# Mutations at the interface between a nanobody and an antitoxin domain

The target was an antitoxin Xre/MbcA/ParS-like toxin-binding domain-containing protein from Pseudomonadota, and the binder a 125-residue nanobody.

Target sequence: MTKKSELELRIDELQILAIETFGTKTMADAWLHKENFALGATPISMAESESSLEEVKKVLSAISYGGVV

Starting nanobody: EVQLLESGGGLVQPGGSLRLSCAASGFTFGAQLDSWVRQAPGKGPEWVSGIIIGNGATYYARSVKGRFTISRDNSKNTLYLQMNSLRAEDTAVYYCARFTLGFLVTDDVDAPLYRGQGTLVTVSS

The two are predicted to dock like this:
């Protein structure tokens, strides 16, 4: 049995949150893999640390707040 | 309809500071991303910073984070950008622009709800 790394756990968390935000895996994946101006990186690459993951979560929260999806 | 008017641009030396203002007129309906967008000579527009009208959450492009501060005075319907530690690469026309929060999904910097006419910031020794 192979334990997930911290990176893999952060990616899993981000994917779950994105699916909850966008409603479908297809839309979540499209957003996660596209460069985002507010982040300056692809959202998925920002799972590399806790601090960068928190920046992505802040953006996802704003998207949810506005009801834009 | 909202009309936006920027002010506060000028010539400043590297390491200097400027404060931009954007006076808005008209009714603000719903949550919007009240933003600064800049365009350097010969380049495409670059979103710089935004603040959500409503909850006040702030967001910054990586190139300006730690140097620029966005704020808003809701009673005056006025957006501000405090720019510190200015560099030559900050030279641009700065526009205030309002987006739906869909901007955080699409990054469509060319599709604001409203945009001002801009104020020139030149950072040069």
């Amino acid at each position: 049995m192979t334990k997930k790394s911290e990176l893999e756990l952060r990616i899993d968390e981000l994917q779950i949150l994105a699916i909850e935000t966008f409603g479908t895996k297809t839309m979540a994946d499209a957003w996660l893999h596209k460069e985002n101006f507010a982040l300056g990186a692809t959202p998925i690459s920002m799972a590399e640390s806790e601090s960068s993951l928190e920046e992505v979560k802040k953006v996802l929260s704003a998207i949810s707040y506005g009801g834009v999806v | 309809e909202v009309q936006l008017l920027e002010s506060g641009g000028g010539l400043v030396q590297p390491g200097g500071s400027l404060r931009l203002s954007c006076a808005a007129s008209g009714f603000t309906f719903g949550a919007q991303l009240d933003s600064w967008v800049r365009q350097a000579p010969g380049k495409g527009p670059e979103w710089v910073s935004g603040i959500i009208i409503g909850n006040g959450a702030t967001y910054y492009a990586r190139s300006v984070k730690g140097r620029f501060t966005i704020s808003r005075d809701n009673s005056k319907n006025t957006l501000y950008l405090q720019m510190n530690s200015l560099r030559a690469e900050d030279t641009a026309v700065y526009y205030c622009a309002r987006f739906t929060l869909g901007f955080l999904v699409t990054d469509d910097v060319d599709a604001p709800l409203y945009r001002g006419q801009g104020t020139l910031v030149t950072v040069s020794s």

The site combined helical target residues, notably Phe22, Trp31 and the stretch from Glu55 to Gly66, with the target loop from Lys34 to Ala41. The nanobody's CDR2 lay against the helical stretch, CDR3 reached both helices and loop, and framework residues added further contacts.

Numbering is sequential along each chain rather than by an antibody scheme, and residues belong to the nanobody unless assigned to the target. All structures and binding outcomes described here were computed rather than measured. Each mutant was made from, and compared with, the best design at that point, termed the parent sequence.

## Ala31Asn and Phe103Ile

Ala31 in CDR1 grazed target Tyr65, while Phe103 in CDR3 rested on target Phe37. With both mutated, predicted binding was far stronger, and this mutant became the parent sequence. Asn31 packed against target Tyr65 and Ile103 retained target Phe37, although Asp107 lost some loop contacts. The fuller CDR1 contact may have helped, but neither mutation was tested alone.

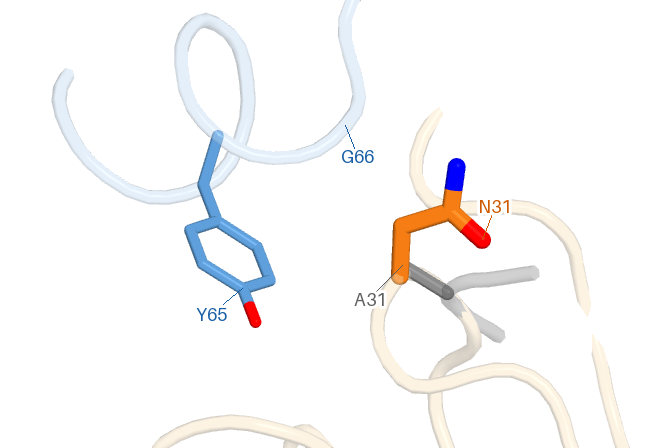
Ala31Asn beside target Tyr65 and Gly66, with the old side chain gray, the new one orange and target residues blue. These views use one predicted model apiece and draw its polar contacts as dashes; the description keeps to bonds found in a majority of the models.

## Gly30Phe and Thr106Glu

Gly30 in CDR1 and Thr106 in CDR3 only brushed target Tyr65 and Lys34, respectively. The mutant had weaker predicted binding. Both contacts stayed marginal, suggesting that the added bulk and charge found no useful partner.

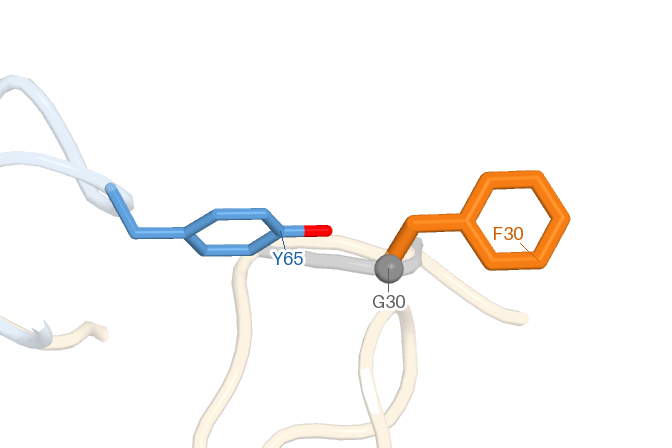
Gly30Phe near target Tyr65.

## Leu104Val

Leu104 in CDR3 sat against target Phe37, Val59 and Ile63, its backbone hydrogen-bonded to target Trp31 and Asn36. Valine made predicted binding far weaker, and the nanobody could not be placed reliably. The shorter, β-branched side chain probably fitted this hydrophobic pocket poorly.

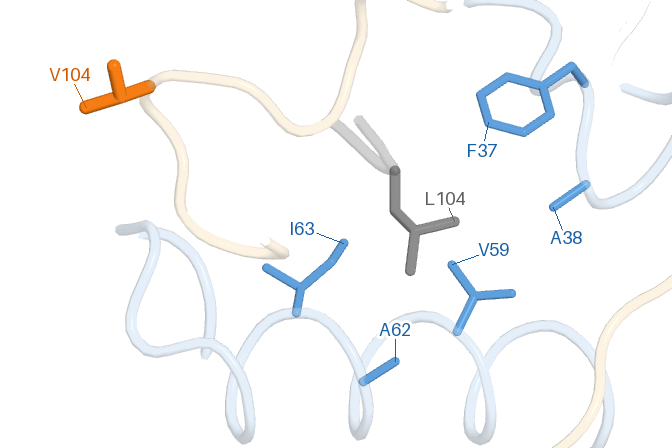
Leu104Val laid onto the parent pose, among target Phe37, Val59 and Ile63.

## Asp107Asn

Asp107 in CDR3 lay against target Phe37. Replacing it with asparagine strengthened predicted binding, and the mutation was carried forward. Asn107 kept the packing and hydrogen-bonded to the backbone of target Glu35 and Phe37. Unlike a carboxylate, an amide can donate hydrogen bonds to backbone carbonyls, which probably suited this loop.

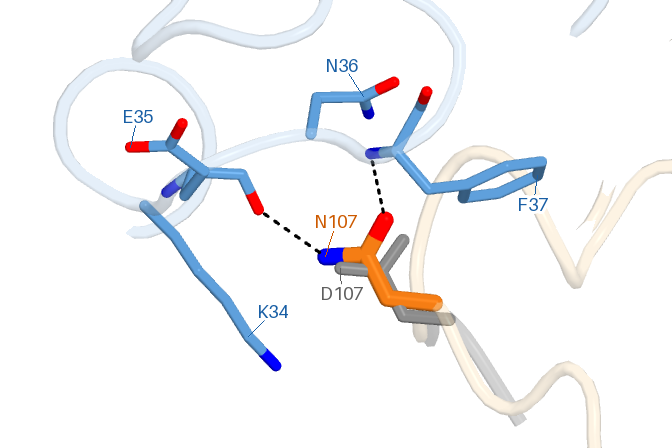
Asp107Asn alongside target Lys34 to Phe37.

## Asn55Ile and Leu101Tyr

Asn55 in CDR2 contacted target Tyr65, and Leu101 in CDR3 covered target Gly66. Predicted binding fell sharply. Ile55 kept its partner, while Tyr101 extended to target Ile63 and Gly67. Asn31 and Val105 gained contacts, but Leu104 lost target Phe37. The larger ring may have disturbed CDR3 packing, although Ile55 could also have contributed.

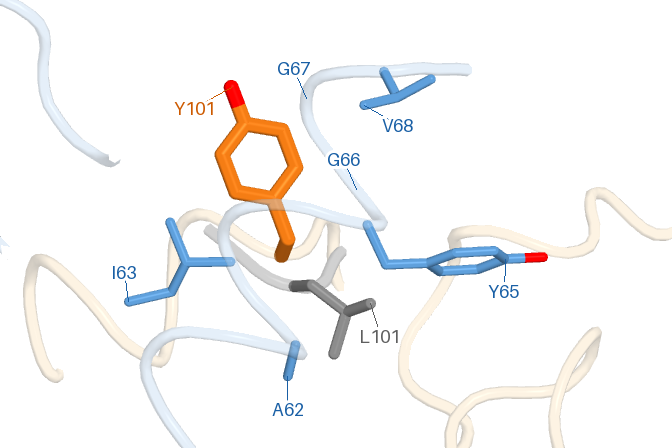
Leu101Tyr near target Ile63, Gly66 and Gly67.

## Tyr59Leu and Asn107Gly

Tyr59 in CDR2 packed against target Lys58 and Val59 and hydrogen-bonded to the former's backbone, while Asn107 bonded to the target loop. The double mutant was predicted to bind more weakly. Leu59 retained only packing against target Lys58, and Gly107 scarcely reached target Phe37. Lost hydrogen bonds at both positions were a plausible cause.

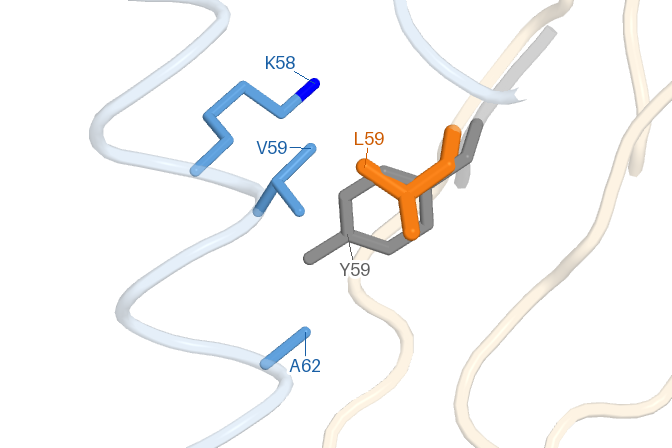
Tyr59Leu beside target Lys58, Val59 and Ala62.

## Asn31Phe and Gly102Leu

Asn31 rested on target Tyr65, and Gly102 in CDR3 skimmed target Val68. Enlarging both weakened predicted binding. Phe31 kept its partner and Leu102 packed against target Val68, so the contacts did not explain the decline.

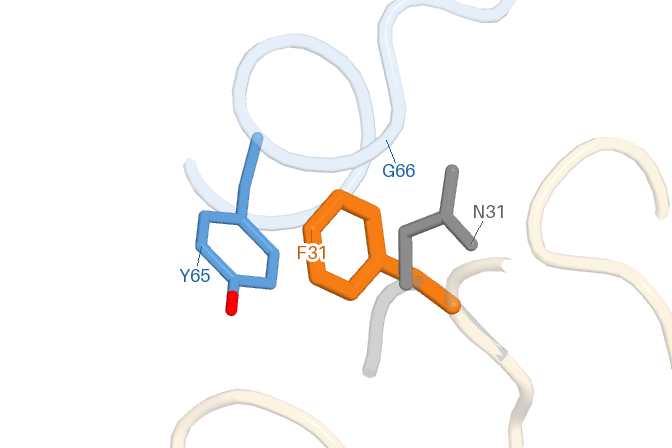
Asn31Phe next to target Tyr65 and Gly66.

## Leu104Gly and Val109Ile

Leu104 occupied the hydrophobic pocket, and Val109 in CDR3 touched target Phe37. Predicted binding was far weaker, and the nanobody adopted a different pose. Ile109 still met target Phe37, but Gly104 made no consistent contact. Given the Leu104Val result, removal of the leucine was the likelier cause.

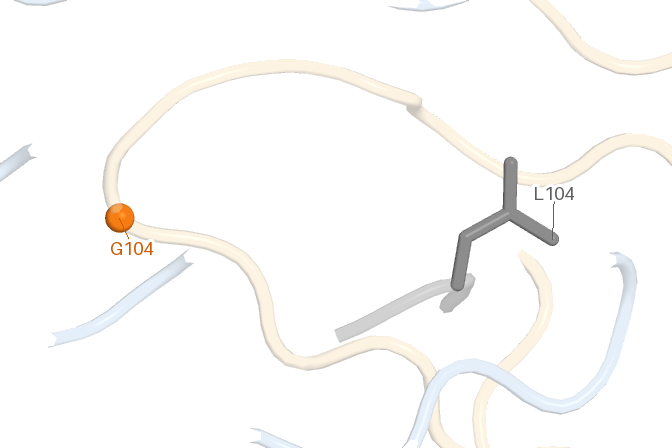
Leu104Gly with the parent laid onto the new pose, and no target residue close enough to draw.

## Asn55Val and Val109Ile

Asn55 and Val109 lay against target Tyr65 and Phe37, respectively. These mutations gave weaker predicted binding. Both contacts persisted and Leu101 gained one with target Tyr65, leaving no evident structural explanation.

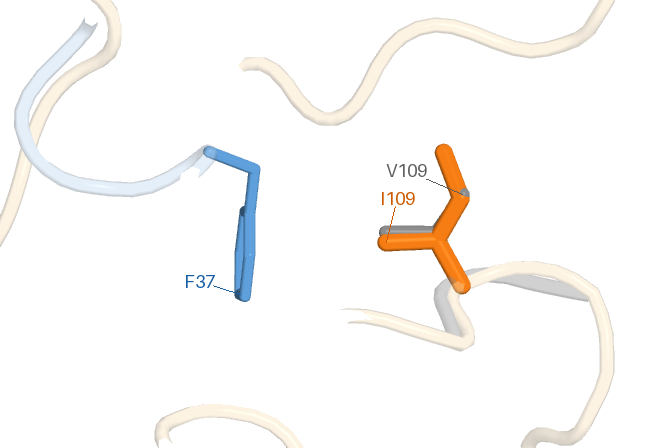
Val109Ile beside target Phe37.

## Tyr59Gly and Leu101Tyr

Tyr59 engaged target Lys58 and Val59, while Leu101 met target Gly66. Predicted binding weakened greatly, and no dependable pose emerged. Removing one ring from the target helix while crowding another against it may have been responsible.

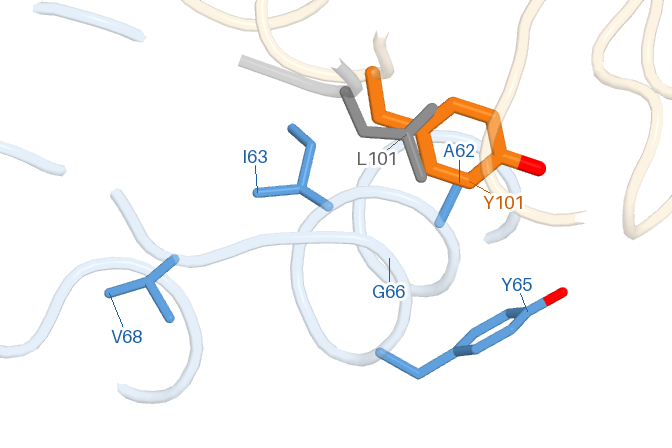
Leu101Tyr with target Ile63, Tyr65 and Gly66.

## Tyr59Leu and Leu104Tyr

Tyr59 bonded to the backbone of target Lys58, and Leu104 filled the pocket between helix and loop. The result was far weaker predicted binding. Leu59 kept its packing but lost the hydrogen bond, whereas Tyr104 preserved the leucine's contacts and added target Ala38 and Ala62. The missing bond, or the cost of burying a large polar ring, may have outweighed the extra packing.

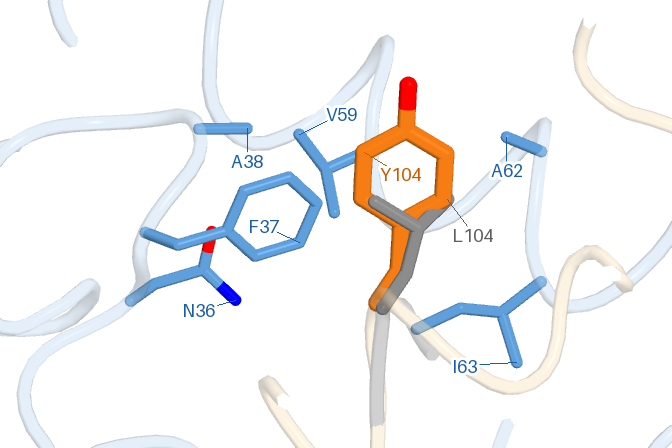
Leu104Tyr among target Phe37, Ala38, Val59, Ala62 and Ile63.

## Gly102Ala and Asn107Asp

Gly102 lightly touched target Val68, and Asn107 bonded to the backbone of target Glu35 and Phe37. Predicted binding was weaker than for the parent sequence. Ala102 packed against target Val68, but Asp107 lost the hydrogen bonds. The reversion was probably responsible, since the opposite mutation had helped on its own.

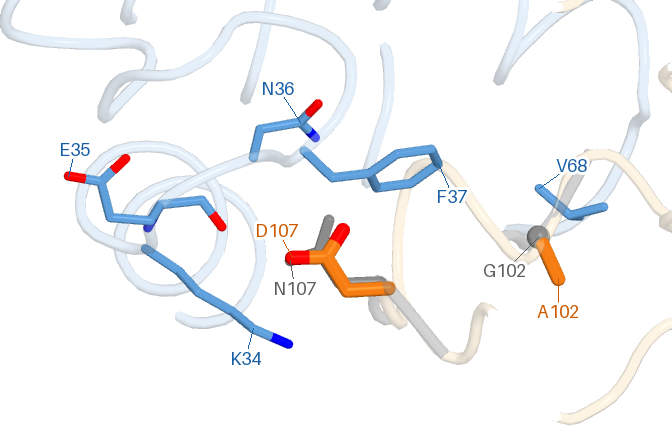
Asn107Asp and Gly102Ala with target Glu35, Phe37 and Val68.

## Ile103Tyr and Val105Leu

In CDR3, Ile103 contacted target Phe37, and Val105 sat against target Phe22 and Ile63. A large drop in predicted binding followed, with no reliable placement of the nanobody. Either replacement may have been the wrong shape for the space flanking Leu104.

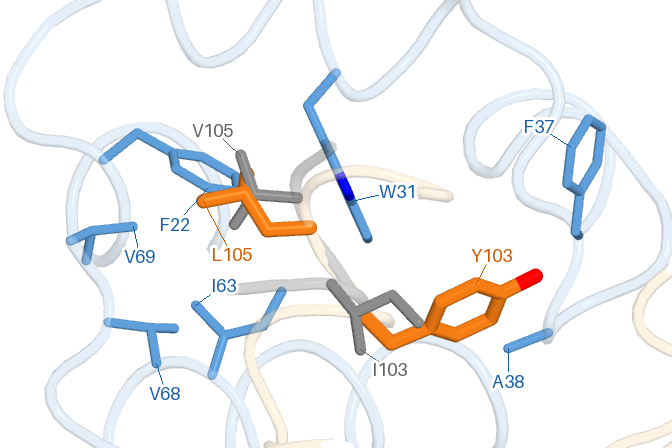
Val105Leu and Ile103Tyr with target Phe22, Phe37 and Ile63.

## Thr58Ile and Val109Ile

Thr58 in CDR2 hydrogen-bonded through its backbone to target Lys58, and Val109 touched target Phe37. Predicted binding was essentially unchanged, so the parent sequence was retained. Both interactions survived, while Leu101 gained target Tyr65 and Leu104 gained target Ala62. Position 58 probably tolerated the mutation because its bond did not involve the side chain.

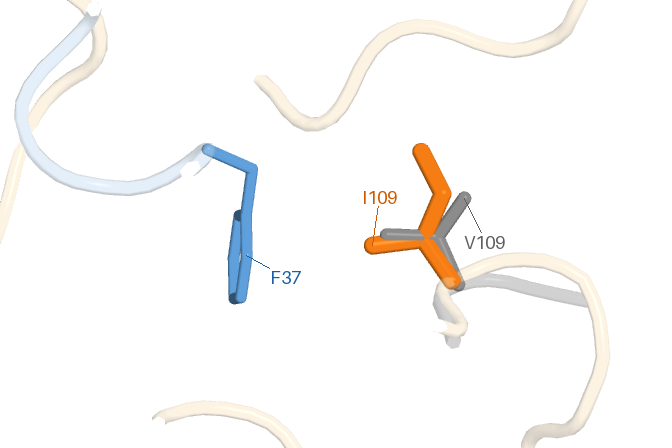
Val109Ile against target Phe37.

## Asn55Ile and Asn107Trp

Asn55 met target Tyr65, while Asn107 bonded to the target loop. This pair left predicted binding far weaker. Ile55 kept its contact, and Trp107 packed against target Phe37 and Ala38 without the asparagine's hydrogen bonds. Ile103 and Leu104 both lost target Phe37, and Leu104 also lost its bond to target Asn36, suggesting that the bulky indole displaced neighbouring CDR3 residues.

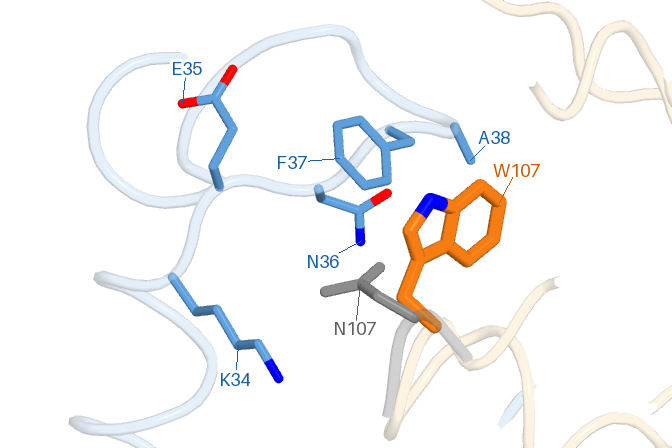
Asn107Trp alongside target Lys34 to Ala38.

## Gly54Gln and Leu104Pro

Gly54 in CDR2 grazed target Tyr65, and Leu104 engaged the pocket through both side chain and backbone. Predicted binding was much weaker and the pose shifted. Gln54 remained peripheral and Pro104 had no stable contact. CDR1 gained contacts with the target's C-terminus, while Ile52 and Tyr59 lost some with the helix. Proline lacks a backbone NH and leucine's reach, which probably unseated CDR3.

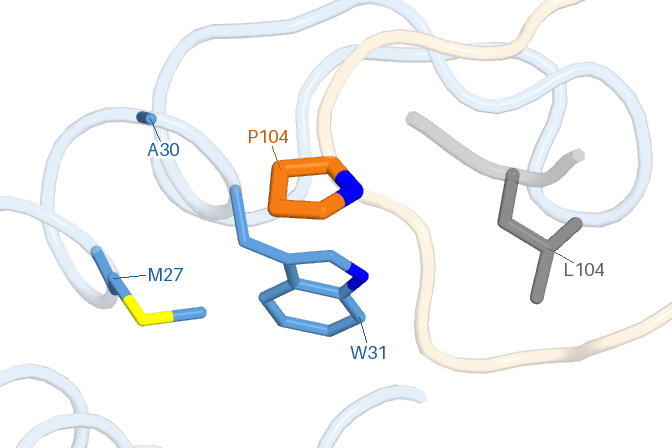
Leu104Pro with the parent laid onto the new pose, near target Met27, Ala30 and Trp31.

## Gly102Ala and Val105Ile

Gly102 made only glancing contact with target Val68, while Val105 lay against target Phe22 and Ile63. Predicted binding became stronger, and both mutations entered the parent sequence. Ala102 packed against target Val68, and Ile105 kept the valine's partners while adding a backbone hydrogen bond to target Lys34. One extra carbon at each position may have tightened the fit, although their contributions were not separated.

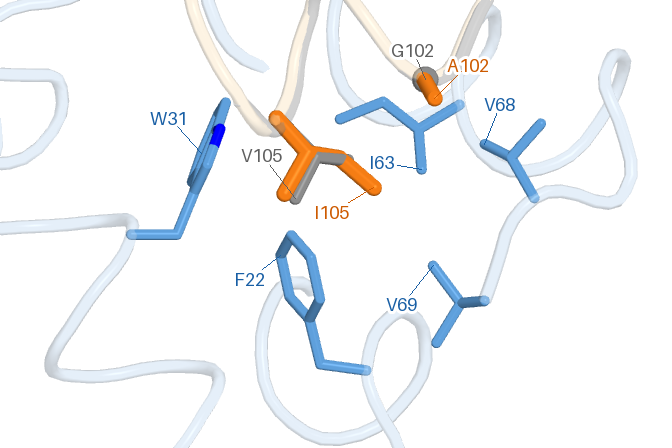
Val105Ile and Gly102Ala with target Phe22, Ile63 and Val68.

## Leu104Ala and Pro112Ala

Leu104 still lay against target Phe37, Val59 and Ile63, whereas Pro112 in CDR3 had no lasting target contact. The mutant was predicted to bind far more weakly, and its pose was uncertain. As with valine and glycine, an underfilled pocket was the likely cause, though Pro112 may also have shaped CDR3.

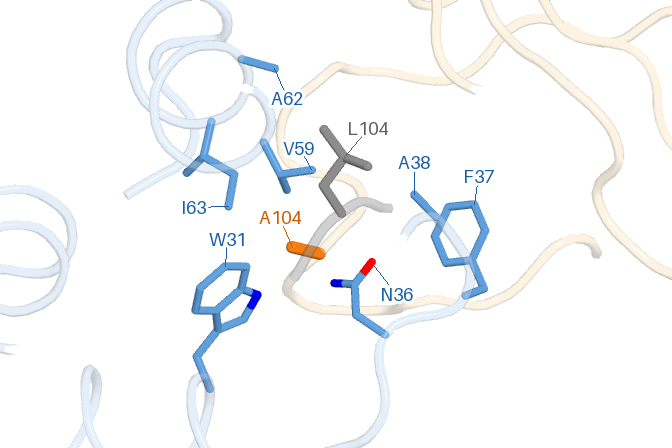
Leu104Ala laid onto the parent pose, among target Trp31, Phe37, Val59 and Ile63.

## The best design and the requirements of the site

The best design carried Ala31Asn, Gly102Ala, Phe103Ile, Val105Ile and Asp107Asn. Its interface was modelled confidently, and its predicted binding was far stronger than that of the starting nanobody.

Final sequence: EVQLLESGGGLVQPGGSLRLSCAASGFTFGNQLDSWVRQAPGKGPEWVSGIIIGNGATYYARSVKGRFTISRDNSKNTLYLQMNSLRAEDTAVYYCARFTLAILITNDVDAPLYRGQGTLVTVSS

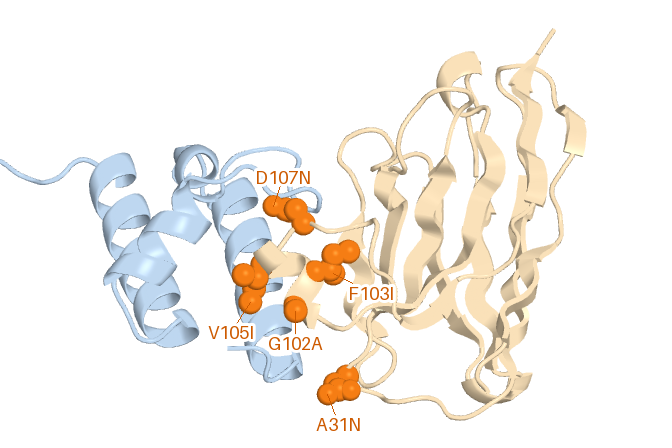
The final complex, with the target pale blue, the nanobody pale orange and side chains differing from the start as orange spheres.

The predictions favored a closely fitted aliphatic CDR3 centred on Leu104, which lay against target Phe37, Val59 and Ile63. Every mutant that replaced this leucine, whether with a smaller or a larger residue, fared far worse. Around it, the preferred combination placed Leu101 on target Gly66, Ala102 on target Val68, Ile103 on target Phe37, and Ile105 on target Phe22 and Ile63.

They also favored side chains able to hydrogen-bond to the target backbone, namely a neutral amide at 107 and tyrosine at 59. Ile52 and Asn55 covered target Tyr65. In the framework, Trp47 and Arg62 engaged the target loop and Lys65 formed a salt bridge with target Glu55, though these three were never varied.

The predictions argued against aspartate at 107 and, on the less direct evidence of double mutants, against glycine there, aromatic residues at 101, 103 or 107, and branched hydrophobic residues at 55. Overall, they favored a close fit with intact hydrogen bonds over bulk that merely added contacts.